Side-chain changes in a minibinder against alkylhydroperoxidase

The target is an alkylhydroperoxidase from Bacteroidota, or possibly one domain of it: MEKRISIHNLEPKAYKALIGLEEYLSNTDISLTLKQLIKIRSSQINNCAFCINMHTKEALANGETQRRIFLLSAWREALDFYTDQEKVVIEMTEEITLIHQHGLRSETYQKALKVFNENQIAQIIMAIITINTWNRIAVSTHKPIVD

The starting binder has 68 residues: RTLYEILAEEFVDFYHLVNSDDPNYISNVPEMKFALRVFLEQGHGLFLTNEQIDEIEEFVQERLKELQ

A model of the two together, with the target as the first chain:
Amino acid sequence: MEKRISIHNLEPKAYKALIGLEEYLSNTDISLTLKQLIKIRSSQINNCAFCINMHTKEALANGETQRRIFLLSAWREALDFYTDQEKVVIEMTEEITLIHQHGLRSETYQKALKVFNENQIAQIIMAIITINTWNRIAVSTHKPIVD
Amino acid sequence: RTLYEILAEEFVDFYHLVNSDDPNYISNVPEMKFALRVFLEQGHGLFLTNEQIDEIEEFVQERLKELQ
């Protein structure tokens, strides 16, 4: 895999802005468990090995289970392993990551309103956008997996 | 140099560059620690304990004071 540029070296203010998004997300009402599911699922869809490796380690360190991580890509066949909030968040993550297919579908949005308030929905959308931004940076710049 | 010293120097260069217009940027330790954690996680794929972050942060603070 060819070596590519480092954005923090060439465009550090862009990287500072992304850190600002992370600061915003650290102060939201969205649980750490939900944020970690968002990060892993988006990273799987975007095929970001750097992101999958880092976020699965983070989730395990914070009490997530290997089994839920292994099942996540097939969550629709493992519904009993996720709460109603988690299922909605995973579905939103898939649709917003694959934005070109159908966008965020009305059915999914209505499910979200049943288990989250409007501020939480905005926070979830922003969390998904933020991880997608990191995924695109890592994939586009060929970030290597670090042991 | 240790891995932690190398990572600290890289973060110092970044953090100084983007915050040098604020004369108090070194004194806001909680903000700097948060930025360091994100920098290591998203930039290097490193998820570190609070103790490991504190160790790197000591190198960061020493180096930032030298830049003043």

The site is mostly helical. The binder's first helix lies along target His8, Pro12, Tyr15 and Lys16, its second reaches Ile19, Glu22, Glu23, Trp134 and Lys143, and a loop sits by Glu58. All structures and binding effects here are computed, not measured. Each candidate is built on the incumbent, the best design so far.

We begin with binder Val38, in the second helix, which rests against target Ile19 and Glu22. If V38R is applied, predicted binding goes down sharply. No reliable bound arrangement emerges, but arginine is probably too long and polar for this spot.

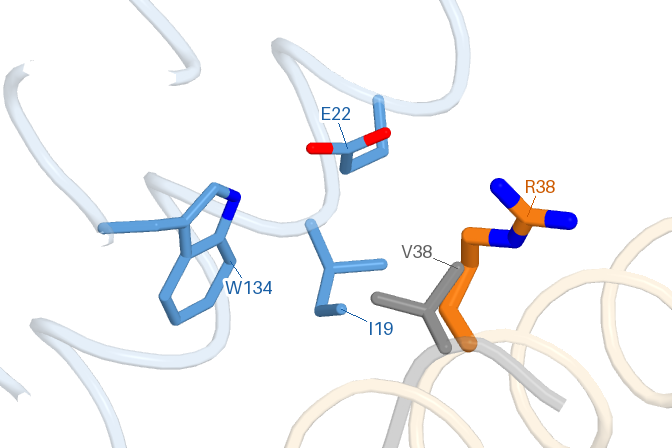
V38R, with the old side chain gray, the new one orange, and target Ile19, Glu22 and Trp134 blue. Throughout, dashed lines are the polar contacts of just the one model drawn; the description keeps to bonds found in a majority of the models.

F34R replaces a ring, one turn away, that covers target Ile19, Glu22, Glu23 and Ser26. Modelled binding is worse than the incumbent's, and the binder's placement is uncertain. Nearby glutamates apparently do not make a positive charge worth the lost packing.

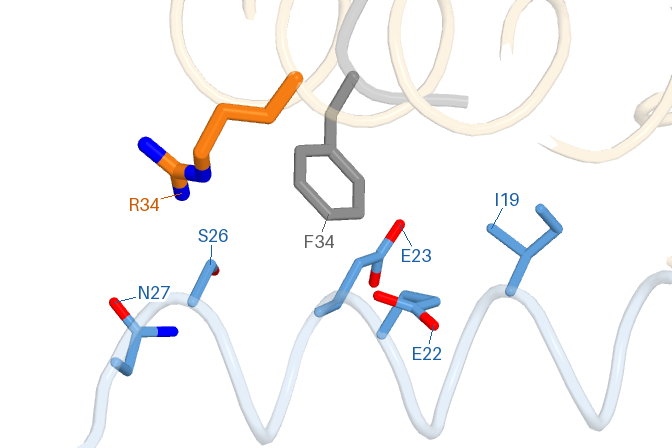
F34R beside target Ile19, Glu22, Glu23 and Ser26.

F34R and V38K together alter both contacts with target Ile19 and Glu22. Following these changes, the binder is expected to bind far more weakly. It cannot be placed with confidence, but the drop exceeds that for F34R alone, suggesting that lysine also suits position 38 poorly.

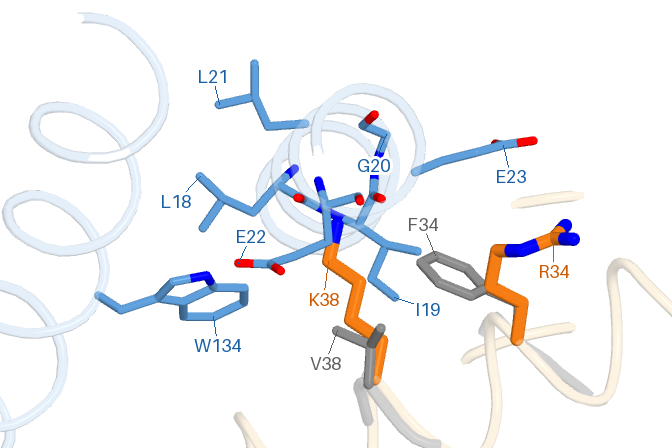
F34R and V38K laid onto the incumbent's pose, near target Ile19, Glu22, Glu23 and Trp134.

F47V shrinks a loop residue that touches target Glu58 and Ala61. This candidate is predicted to bind more strongly and becomes the incumbent. The valine meets target Met54, Lys57 and Glu58, so a smaller side chain may let the loop settle better against that helix.

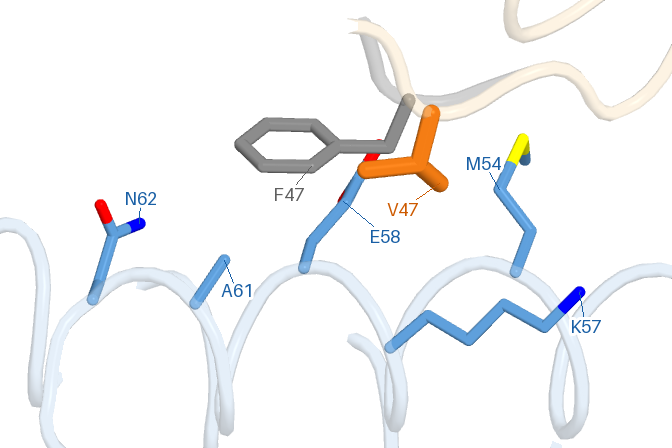
F47V among target Met54, Lys57, Glu58 and Ala61.

N19T changes a first-helix residue hydrogen-bonded to target Lys16, while V38N changes the valine on target Ile19 and Glu22. Once both are made, the modelled binder holds much more loosely, with no dependable pose. Neither change is isolated, though the result fits a preference for a nonpolar residue at 38.

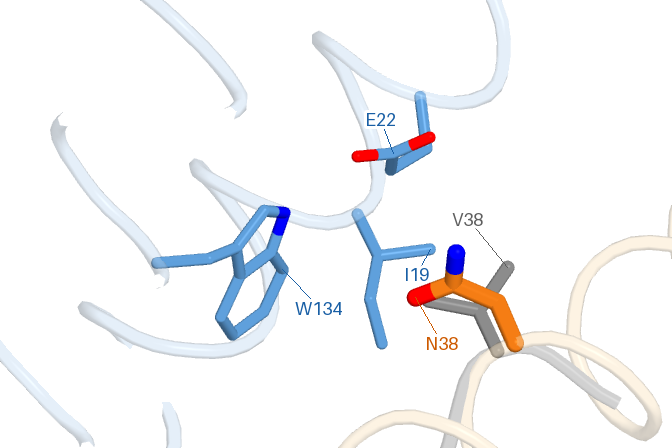
V38N near target Ile19, Glu22 and Trp134.

Binder Glu41, in the second helix, lies close to target Glu58. If E41Q is applied, computed binding goes up, and the change is kept. The glutamine lies against target Met54. It has much the same shape as glutamate, so relief of repulsion between two negative charges is the likely reason.

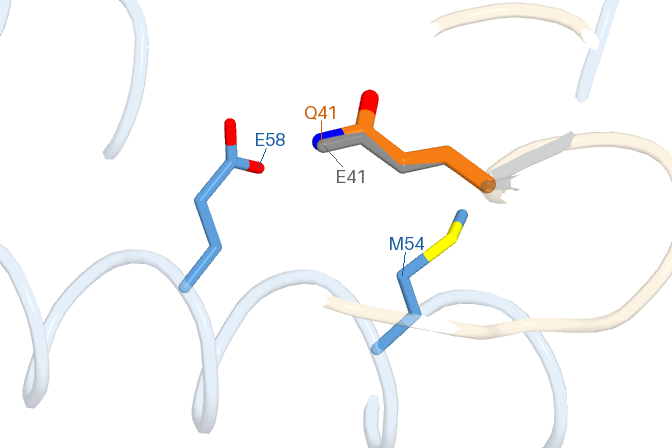
E41Q beside target Met54 and Glu58.

F39V replaces a second-helix ring that leans on target His8. Predicted binding is on par with that of the incumbent, which stays. The valine only grazes target Ile19, binder Phe34 and Ala35 gain contact with that residue, and binder Val47 leaves target Lys57. These shifts may cancel.

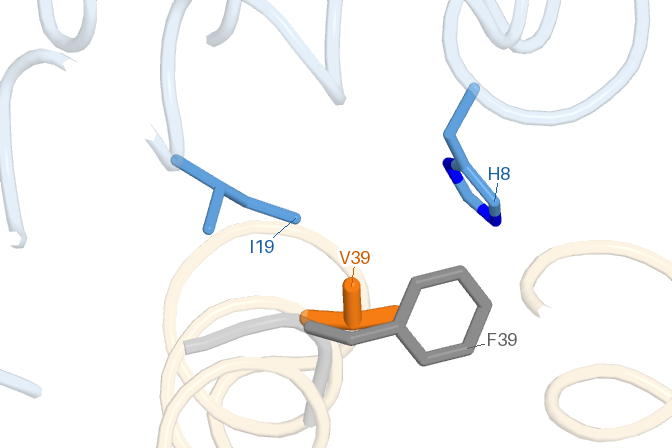
F39V with target His8 and Ile19.

The next candidate combines V18Y and Q41L. Binder Val18, in the first helix, touches target Pro12, Lys13 and Lys16, with a backbone hydrogen bond to Lys16, while binder Gln41 touches target Met54. Following both changes, binding is predicted to be far weaker. The complex is too uncertain for its contacts to explain why.

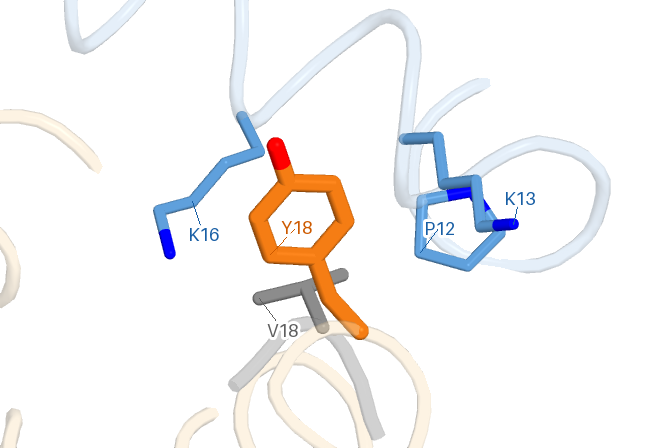
V18Y near target Pro12, Lys13 and Lys16.

V18Y now comes alone, replacing the same valine. This candidate is computed to bind more weakly than the incumbent. Tyrosine keeps only the packing against target Lys16, perhaps because its ring is too bulky to sit as valine does. The milder loss suggests that Q41L added to the previous drop.

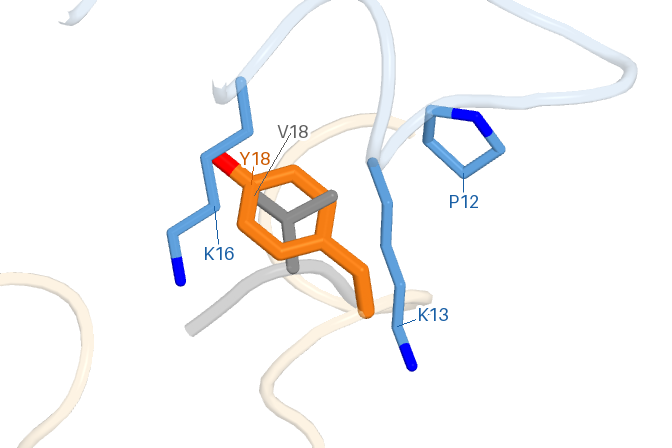
V18Y alone, facing target Pro12, Lys13 and Lys16.

Q41F puts a ring in place of the glutamine on target Met54. Once it is in, the binder is expected to hold more loosely. Phenylalanine reaches target Met54, His55 and Glu58, so wider contact is not enough. A nonpolar ring may be a poor neighbor for that glutamate.

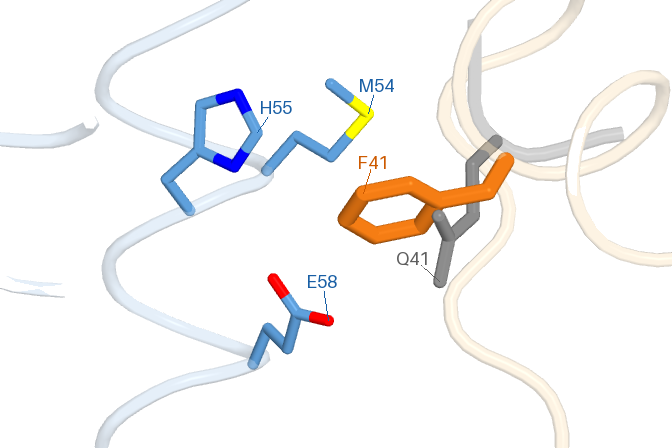
Q41F beside target Met54, His55 and Glu58.

In the incumbent, Phe34 covers target Glu22, Glu23 and Ser26, and the binder's Gln41 meets target Met54. If F34L and Q41H are applied, predicted binding goes down. Leucine retains only Glu23 and histidine stays on Met54, while binder Ala35 and Val38 pick up target Ile19 and Trp134, respectively. Reduced coverage at 34 is a plausible cause, but either change could be responsible.

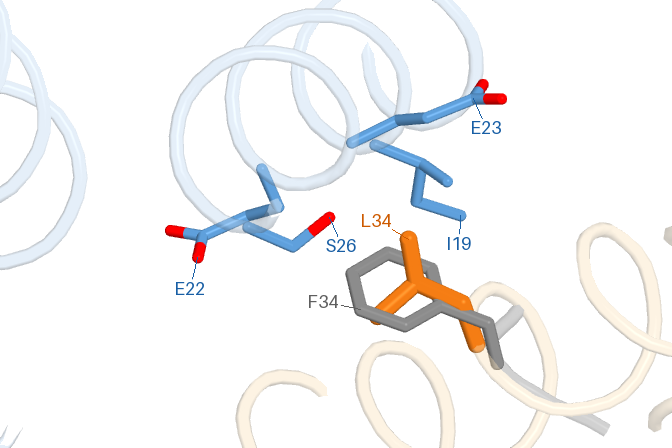
F34L over target Ile19, Glu22, Glu23 and Ser26.

E31Y replaces a second-helix glutamate near target Glu23, and Q41V replaces the glutamine on target Met54. Modelled binding is about level with the incumbent's, so neither is kept. Tyrosine lies against Glu23, valine stays on Met54, and binder Phe34 and Ala35 gain target Ile19. Both changes may be neutral, or one may offset the other.

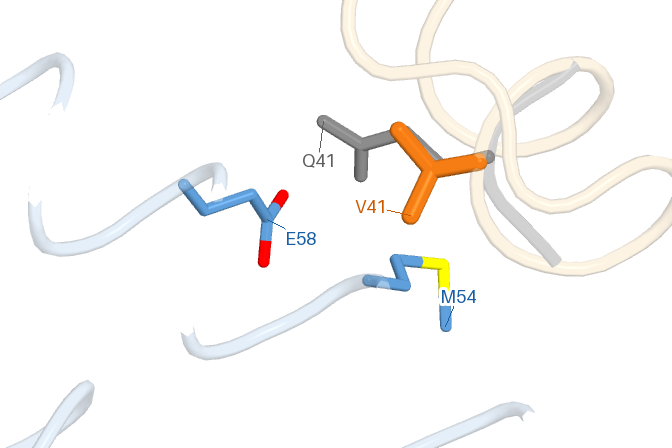
Q41V near target Met54 and Glu58.

E31K reverses the charge near target Glu23, and G43E adds a side chain to a second-helix glycine whose backbone hydrogen-bonds to target Lys143. Following these changes, the binder is predicted to bind more strongly, and both are carried forward. Binder Glu43 nestles against target His8 and Tyr15, hydrogen-bonds to both, and forms a salt bridge with Lys143. Binder Lys31 merely brushes target Glu23, and some packing by binder Val18 and Val47 is lost. The new polar network and relieved repulsion could each contribute.

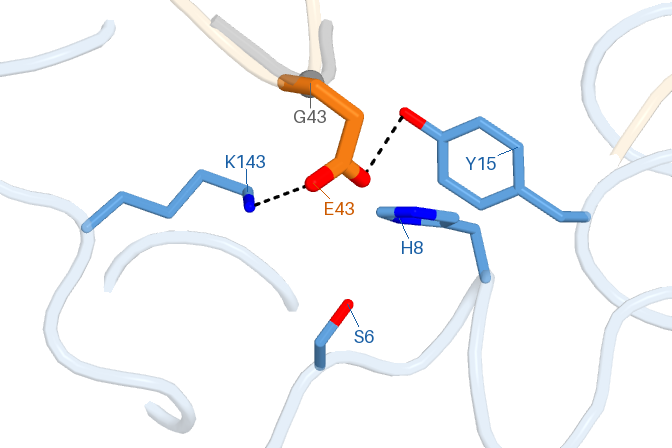
G43E among target Ser6, His8, Tyr15 and Lys143.

V18Y returns, paired with Q41E. The valine now touches target Pro12 and Lys16, and the glutamine rests on target Met54 and hydrogen-bonds to Glu58. This candidate is expected to bind more weakly than the incumbent. Tyrosine preserves the valine's contacts this time, whereas glutamate trades the hydrogen bond for a like charge beside Glu58. Repulsion and bulk may both matter.

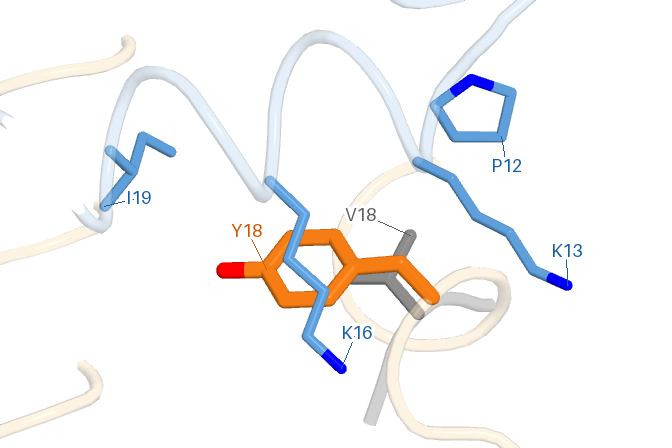
V18Y with target Pro12, Lys13, Lys16 and Ile19.

V12A trims a first-helix residue that has no persistent contact with the target. Once it is made, the modelled binder holds more tightly and becomes the incumbent. Alanine makes no lasting contact either, and binder Phe14 loses touch with target Lys16, so the contacts do not explain the gain.

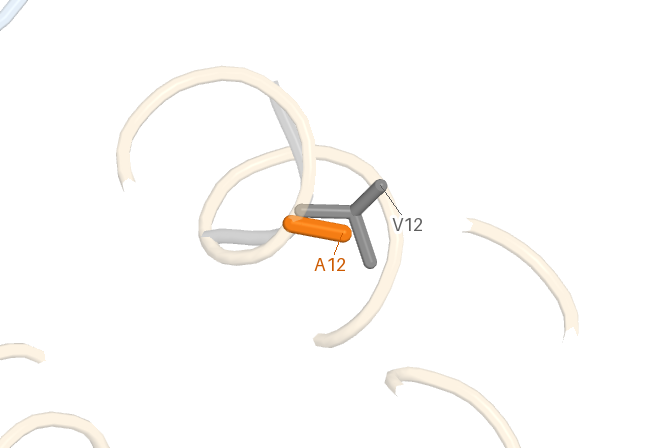
V12A, with no target residue near enough to draw.

Binder Phe14, in the first helix, spans target His8, Pro12, Tyr15 and Ile19, while binder Glu43 bonds to target Ser6, His8, Tyr15 and Lys143. If F14E and E43R are applied, computed binding falls steeply. Position 14 keeps only Pro12, position 43 keeps only His8, and binder Glu10, Leu17 and Phe39 also lose contacts. Lost aromatic packing and the broken salt bridge are both likely causes, and they cannot be separated here.

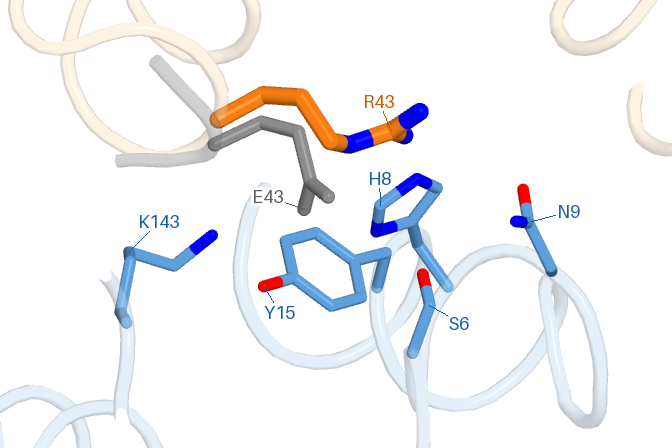
E43R near target Ser6, His8, Tyr15 and Lys143.

F39M swaps the ring on target His8 and Tyr15 for a flexible chain. Predicted binding roughly matches that of the incumbent, which is retained. Methionine touches the same residues, suggesting that this position does not need a ring.

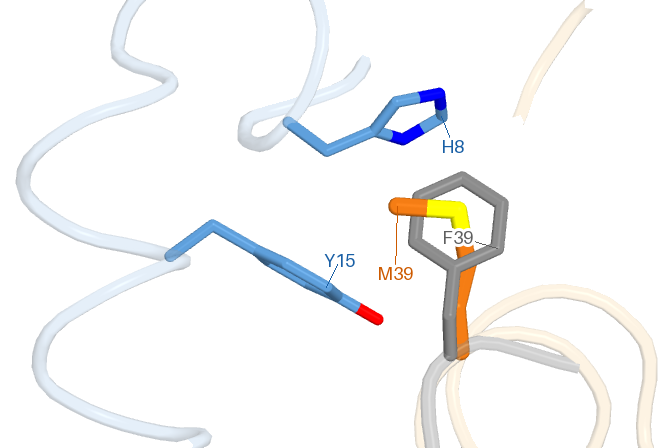
F39M beside target His8 and Tyr15.

The best design overall carries V12A, E31K, E41Q, G43E and F47V. Its interface is modelled with confidence, and it is predicted to bind far better than the start: RTLYEILAEEFADFYHLVNSDDPNYISNVPKMKFALRVFLQQEHGLVLTNEQIDEIEEFVQERLKELQ

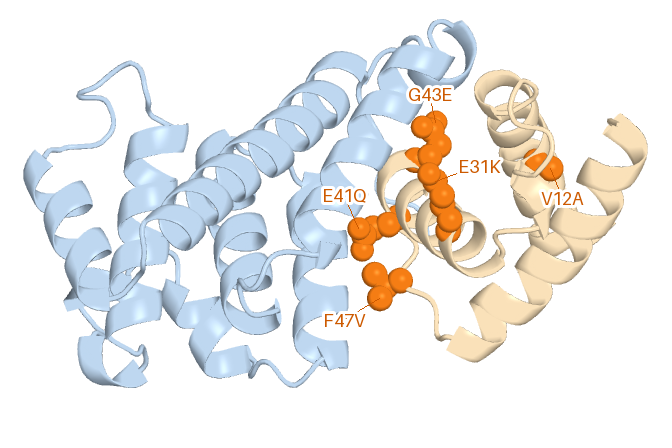
The final complex, with the target pale blue, the binder pale orange, and side chains that differ from the start as orange spheres.

For this target, the predictions favor a nonpolar binder face with well-matched polar edges. They favor compact valines at binder position 18, against target Pro12 and Lys16, and at 38, against target Glu22. Phenylalanine suits 34, across target Glu22, Glu23 and Ser26, and probably 14, over target His8, Pro12, Tyr15 and Ile19. Near target Met54 and Glu58, the preferred binder residues are a neutral glutamine at 41 and a small valine at 47. Glutamate at 43, facing target Lys143, and lysine at 31, facing target Glu23, are supported as a pair. Binder position 39 tolerates other nonpolar residues, and alanine is favored at 12 for reasons that remain unclear.

The predictions argue against arginine at 34, charged or polar residues at 38, tyrosine at 18, and glutamate or phenylalanine at 41, probably along with leucine. They also disfavor combining an acid at 14 with arginine at 43.